The site considered here on the bacterial toxin HigB-2 poses a problem of mixed chemistry. Leucines, valines and an isoleucine, mostly on helices, share the surface with lysines, arginines and glutamines, so a binder must deal with greasy and charged groups at close quarters. Nothing here has been assayed: the structures and all effects on binding are a model's predictions.

Target sequence: MVIIETPVFTRLITELMSDDEYKDLQEALVNRPDMGALIRNSGGLRKIRWALEGRGKSGGVRIIYYWMTADDQLYMLLAYPKNEKENLTDAQTKVLRQIVQRWSK

Starting nanobody: EVQLVESGGGLVQAGGFLRLSCELRGSTFSGKVMAWFRQAPGKEREFVAGMDSFPVYNEFVKGRFTISRDNAKSTVYLQMSSLKPEDTAIYFCARLRYLEEVVLLELIAYWGRGTQVTVSS

A model of the two together, with the target as the first chain:
Amino acid sequence: MVIIETPVFTRLITELMSDDEYKDLQEALVNRPDMGALIRNSGGLRKIRWALEGRGKSGGVRIIYYWMTADDQLYMLLAYPKNEKENLTDAQTKVLRQIVQRWSK
Amino acid sequence: EVQLVESGGGLVQAGGFLRLSCELRGSTFSGKVMAWFRQAPGKEREFVAGMDSFPVYNEFVKGRFTISRDNAKSTVYLQMSSLKPEDTAIYFCARLRYLEEVVLLELIAYWGRGTQVTVSS
Repeated sequence: MVIIETPVFTRLITELMSDDEYKDLQEALVNRPDMGALIRNSGGLRKIRWALEGRGKSGGVRIIYYWMTADDQLYMLLAYPKNEKENLTDAQTKVLRQIVQRWSK
Repeated sequence: EVQLVESGGGLVQAGGFLRLSCELRGSTFSGKVMAWFRQAPGKEREFVAGMDSFPVYNEFVKGRFTISRDNAKSTVYLQMSSLKPEDTAIYFCARLRYLEEVVLLELIAYWGRGTQVTVSS
């Protein structure tokens, strides 16, 4: 299993959690790459809510990722605190799909 | 200081066309990610089109708008055709670090002042 980060994701994740906290997230996803809920009409994007220990109810982080099952790769696209954005709109998910499709081909 | 200067807005009949321009000043342009957003009264700002080396469009565009760039002029364009009254909005140019930022507007630091597009029926 290979984890591939977008530059946006790399910046966002370093602002949201420690390297040790991020390692825990990576290990969870490697063990269960399908743990995130599929986002409707996204072409396979998944969303997971990740709780950070010791950070209370507002310390959760939302992760948008894509599992490319044929190549056993996880593409980490976005991370944000759950209090900033509830859900991507259909339009936003379709934009992300266009970006991901450039990688799968 | 980085500046984005939009032009080309105006009043147009439905079915008509406009070309918006946005010049990036105060920074190198080649290799930058450029995008167009729009905001109708009482609505949130929404993504229209963005471009690194390749274009990406919001679904509502459906081939009616084309984003392009001219690196020699430090300018990104939005060619709009088959305009509808629903396209009436202020159109904003933005400079992004990464194309994915179009879904997280809070990350975008560089916005133009906007140019008004009004499509009459």

Residues are numbered sequentially along each chain, not by an antibody scheme. Each mutant is made from the best design so far, the incumbent, and its swaps are carried forward only if it outperforms that design.

## Y98V

The predicted call on Y98V is much worse. In the incumbent, this CDR3 tyrosine lies against the target's helical P7 and V8. The mutant yields no reliable pose, so its contacts cannot be read, but valine is probably too short to replace the broad face of the ring.

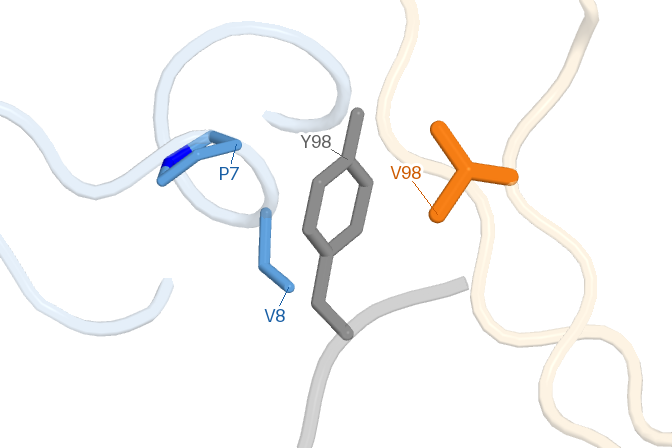
Y98V laid onto the earlier pose beside target P7 and V8, with the old side chain gray, the new one orange and target residues blue. These views use one predicted model apiece and draw its polar contacts as dashes; the text counts only contacts that most of the models share.

## V103L

Following V103L, the binder is predicted to hold the target about as strongly as before. The CDR3 valine touches target Q92 and L96, and leucine adds V95. Nearby, binder L104 trades target K85 for L12, and binder L107 reaches target R11. The pocket seems to tolerate a larger aliphatic group without rewarding it, and valine stays.

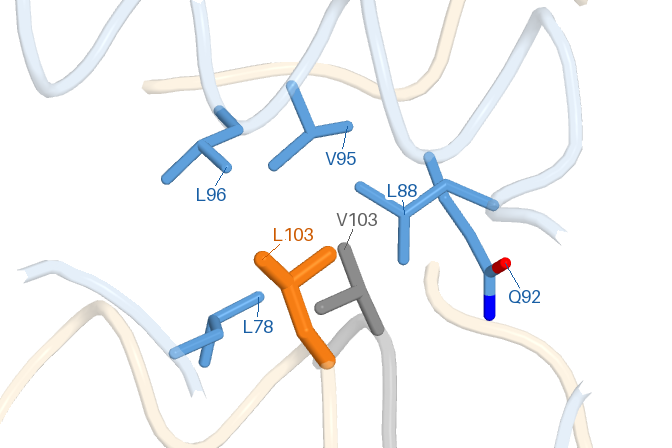
V103L among target L78, L88, Q92, V95 and L96.

## N58W

It would seem from the model that N58W leaves affinity about where it was. The CDR2 asparagine only grazes target A91 and V95, and tryptophan merely brushes A91, while binder L104 loses touch with target K85. A large ring presumably earns little where it finds so little to cover.

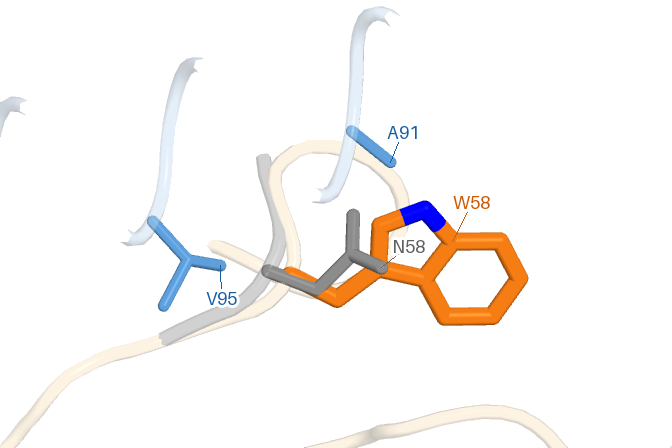
N58W near target A91 and V95.

## E100I

E100I, compared with the incumbent, is predicted to enhance affinity. The CDR3 glutamate sits against target T6, V8 and I99, with no salt bridge to repay the cost of shedding water. Isoleucine keeps V8 and reaches target L77, L78 and L96, while binder V103 picks up target V95. Matching a hydrocarbon side chain to this hydrophobic pocket is the likely benefit, and the mutant becomes the incumbent.

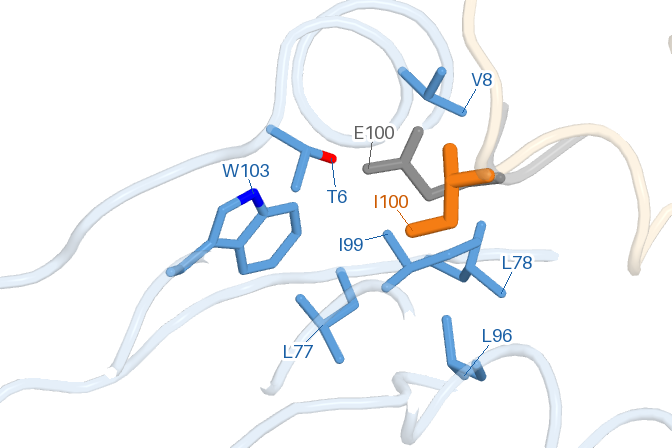
E100I in the pocket around target V8, L77, L78, L96 and I99.

## D52E

Once D52E is made, the modelled interaction is essentially preserved. The CDR2 aspartate forms a salt bridge with target R102, whereas the longer glutamate finds no stable partner. Elsewhere, binder V56 meets target V95, and binder E101 touches target V8 and pairs with R11. These gains may offset the loss, or the original bridge may be worth little. Aspartate stays.

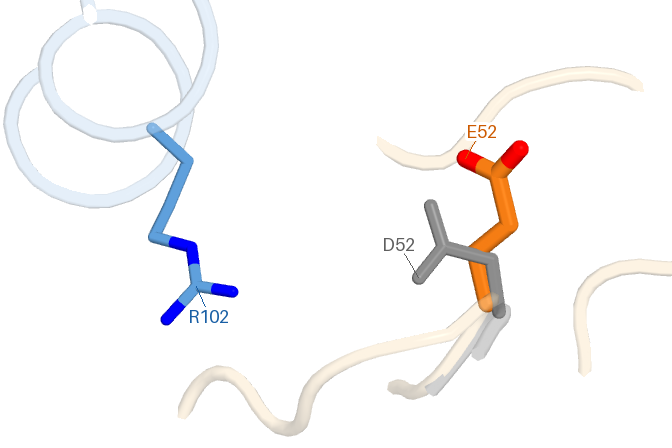
D52E beside target R102.

## K32A

For K32A, the computed call is no real difference. Neither lysine nor alanine at this CDR1 position makes lasting contact with the target, so the swap has little to disturb. It is not adopted on its own.

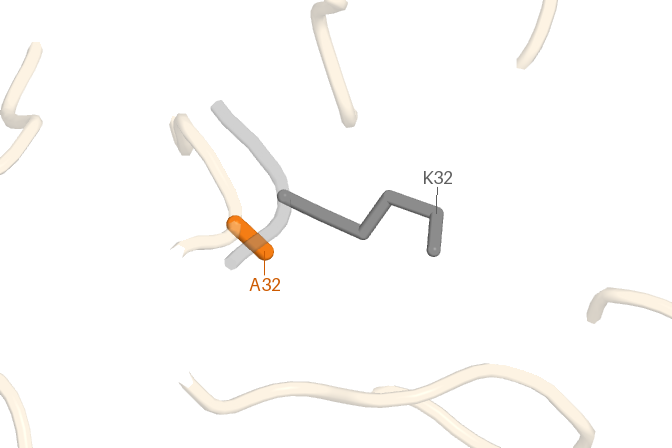
K32A, with no target residue close enough to be drawn.

## R97K

Following R97K, the binder is expected to bind more strongly. The CDR3 arginine presses against target R11, bringing like charges together. Lysine is also positive, but makes no persistent contact with the target. Relief of repulsion is the probable explanation, and shows how losing a contact can help. K97 is carried forward.

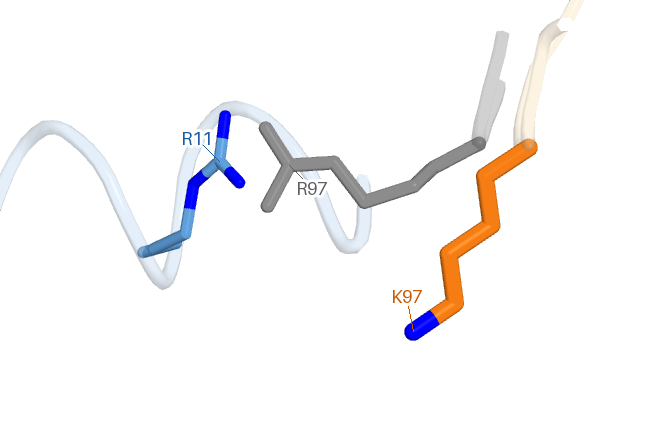
R97K beside target R11.

## Y98K

The model suggests that Y98K leaves affinity far lower. Tyrosine's contacts with target P7 and V8 vanish, and lysine forms no lasting replacement. Since both a small hydrophobic residue and a long charged one fare badly here, the aromatic ring itself appears to matter.

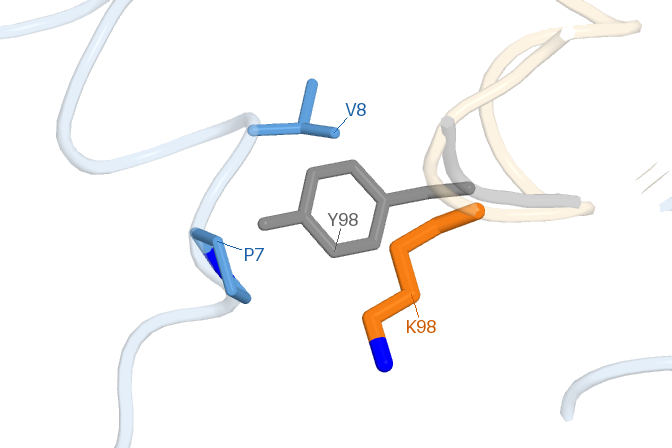
Y98K beside target P7 and V8.

## L99Y/I100L/E101Q

L99Y/I100L/E101Q, set against the incumbent, is predicted to reduce affinity. In CDR3, tyrosine 99 keeps leucine's contact with target I99, and glutamine 101 loses glutamate's faint touch on target V8. Leucine 100 retains target V8, L77 and L78, exchanging L96 for T6, I99 and W103.

Binder F54 and V56 gain target R102 and V95 respectively, and the backbone hydrogen bond of binder V103 moves from target Q92 to K85. These contacts do not explain the decline, and no single swap can be blamed.

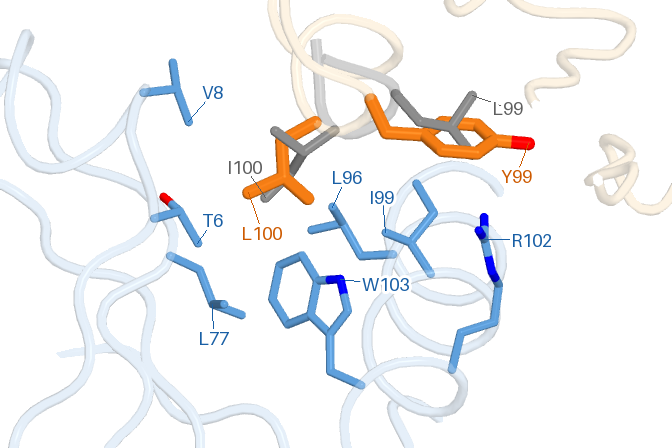
I100L and L99Y near target T6, V8, L77, L96, I99, R102 and W103.

## K32A/I100L/L105P

Once K32A/I100L/L105P is made, the predicted interaction is strengthened. Leucine 100 keeps target V8 and L78 and trades L77 and L96 for T6 and I99, while binder V103 loses its backbone bond to target Q92. Positions 32 and 105 have no sustained target contact before or after.

Leucine may fit the pocket better, or proline may stiffen CDR3. K32A was neutral alone, but the other swaps are not isolated, so credit remains shared. All three enter the incumbent.

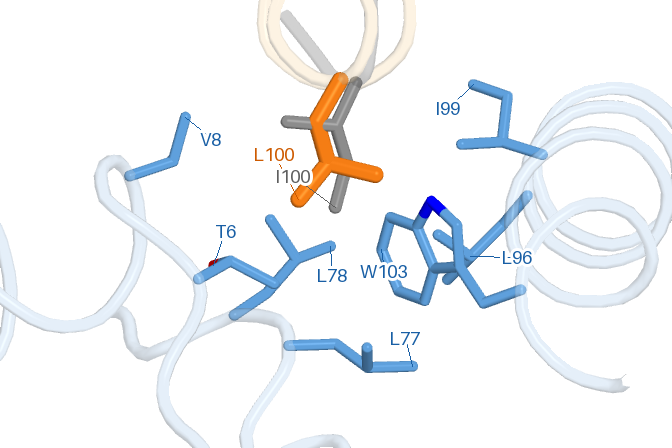
I100L among target T6, V8, L77, L78, L96, I99 and W103.

## L96P/K97R/L100I

The predicted call on L96P/K97R/L100I is about even. Binder position 96, in CDR3, stays clear of the target with either residue. Arginine 97 again brings its charge near target R11, and isoleucine 100 exchanges target T6 and I99 for L77 and L96. Binder E101 touches target V8, and binder V103 regains its bond to target Q92. Since arginine earlier fared worse than lysine, opposing effects may be cancelling. The incumbent stands.

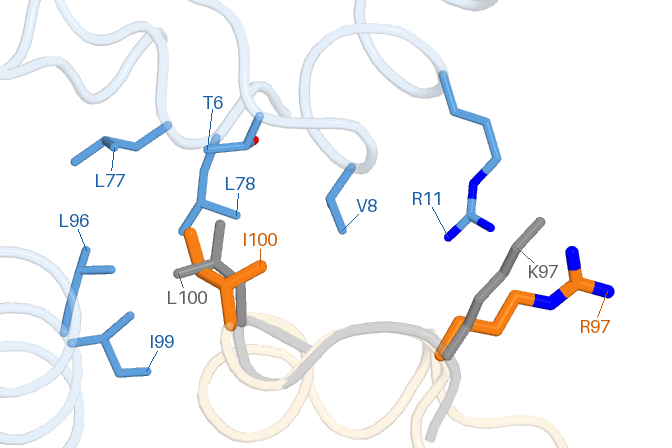
L100I and K97R near target V8, R11, L77, L78, L96 and I99.

## V56D

Following V56D, the binder is predicted to bind far more weakly. The CDR2 valine rests against target Q98 and I99, and aspartate abandons both for a salt bridge with target R102. Binder E59 also loses its packing against target K94, although binder V103 bonds to target Q92. The new ion pair apparently cannot pay for the lost nonpolar contact.

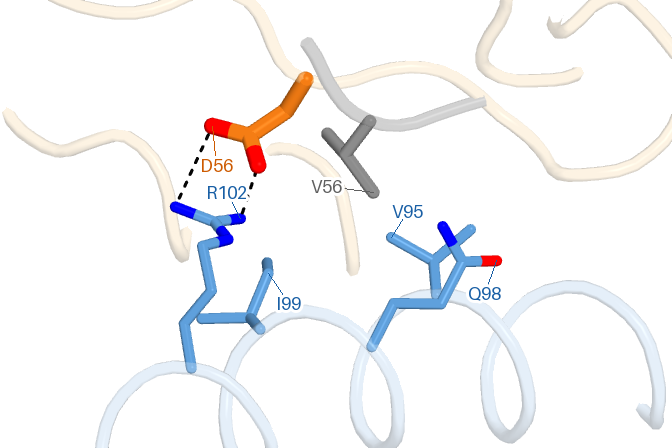
V56D near target V95, Q98, I99 and R102.

## K97R/L100E/A109P

It would seem that K97R/L100E/A109P leaves computed affinity lower. Arginine 97 again approaches target R11, while glutamate 100 keeps target V8 and I99 but gives up leucine's T6 and L78. CDR3 position 109 stays off the target, and binder V103 bonds to target Q92. The decline fits the return of two residues that were each profitably replaced, though the proline's share is unknown.

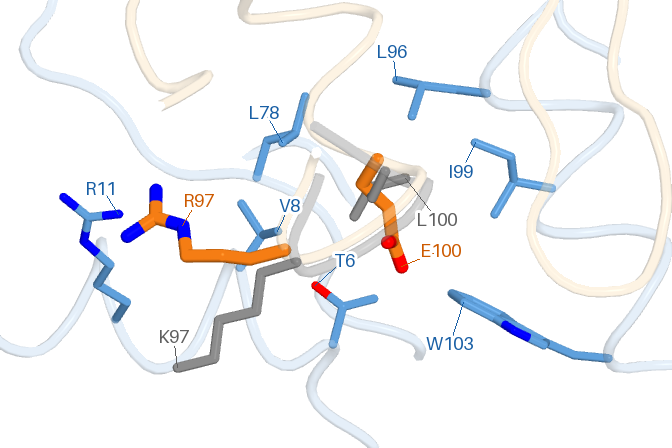
L100E and K97R near target T6, V8, R11, L78, L96 and I99.

## V56S

V56S, compared with the incumbent, is predicted to reduce affinity. Serine hydrogen-bonds to target R102 but loses valine's contacts with target Q98 and I99, and the bond from binder V103 to target Q92 appears again. The penalty is smaller than with aspartate, which suggests that losing hydrophobic contact hurts and that placing an acid here hurts further.

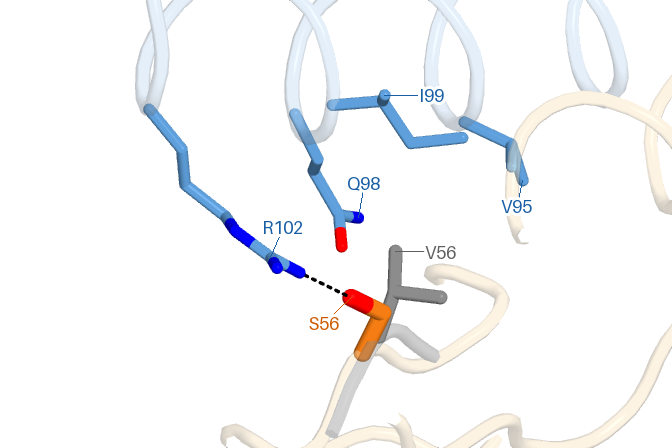
V56S near target V95, Q98, I99 and R102.

## L99E

Once L99E is made, the modelled interaction is severely undermined. The binder's CDR3 leucine lies against target I99, and the glutamate mutant cannot be placed with confidence. A carboxylate is probably a poor partner for that hydrocarbon surface, even with target R102 nearby.

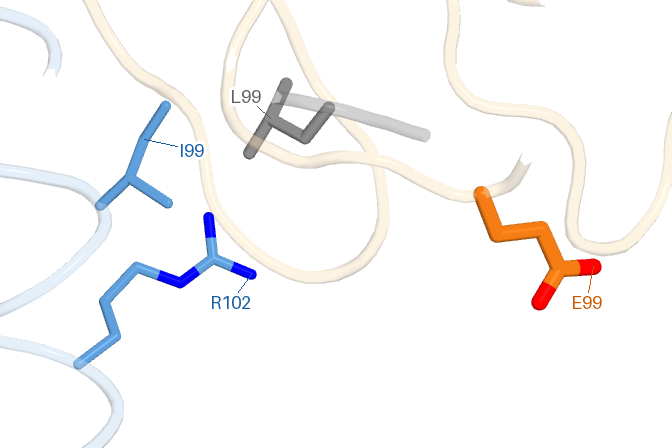
L99E laid onto the earlier pose beside target I99 and R102.

## L96P

For L96P, the computed call is better, and the swap is kept. Neither residue at binder position 96 engages the target. Binder V103 regains its backbone bond to target Q92, but losing mutants have that bond too, so contacts do not settle the cause. Proline may restrain the base of CDR3 in a useful shape. Its benefit alone suggests that the accompanying swaps masked it in L96P/K97R/L100I.

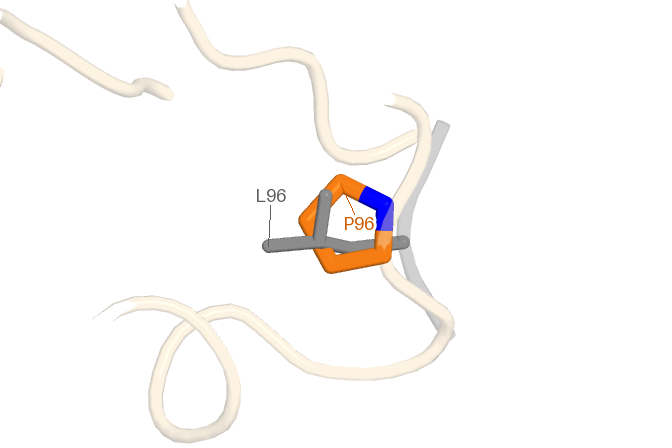
L96P, with no target residue close enough to be drawn.

## What the target wants

The best design overall carries K32A/L96P/R97K/E100L/L105P. It is predicted to bind far better than the starting nanobody, with a confidently modelled interface.

Final sequence: EVQLVESGGGLVQAGGFLRLSCELRGSTFSGAVMAWFRQAPGKEREFVAGMDSFPVYNEFVKGRFTISRDNAKSTVYLQMSSLKPEDTAIYFCARPKYLLEVVLPELIAYWGRGTQVTVSS

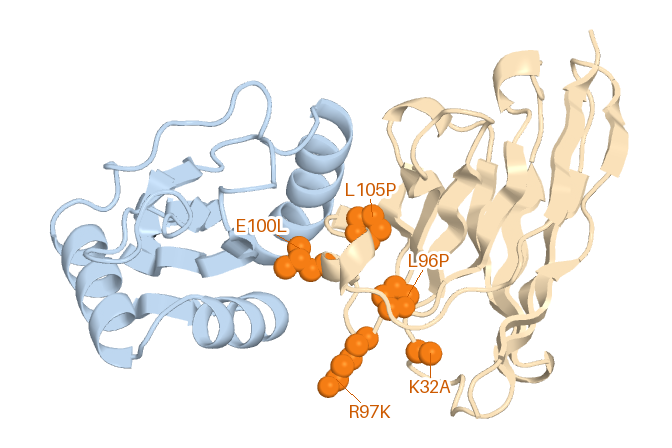
The final complex, with the target pale blue, the binder pale orange and side chains that differ from the start as orange spheres.

The predictions favor a largely nonpolar CDR3 face. The binder does best with aromatic Y98 over target P7 and V8, hydrophobic L99 against target I99, and leucine or isoleucine at position 100, in the pocket around target V8, L78 and L96. Valine or leucine serves at binder position 103, and CDR2 does best with nonpolar V56 against target Q98 and I99. Away from the contacts, proline is favored at binder position 96.

Other contacts accompany this core, though their worth was not tested singly. Binder F47, L104 and L107 cover target V95, L78 and L12 respectively, binder E59 and E106 pair with target K94 and K85, and the backbone of binder Y57 bonds to target Q98. The bridge from binder D52 to target R102 remains but seems replaceable.

The predictions disfavor arginine at binder position 97 beside target R11, valine or lysine in place of the ring at 98, acids at 99 or 100, and polar residues at 56. On this target, they favor keeping the hydrophobic surface covered over trading that cover for a new salt bridge or hydrogen bond.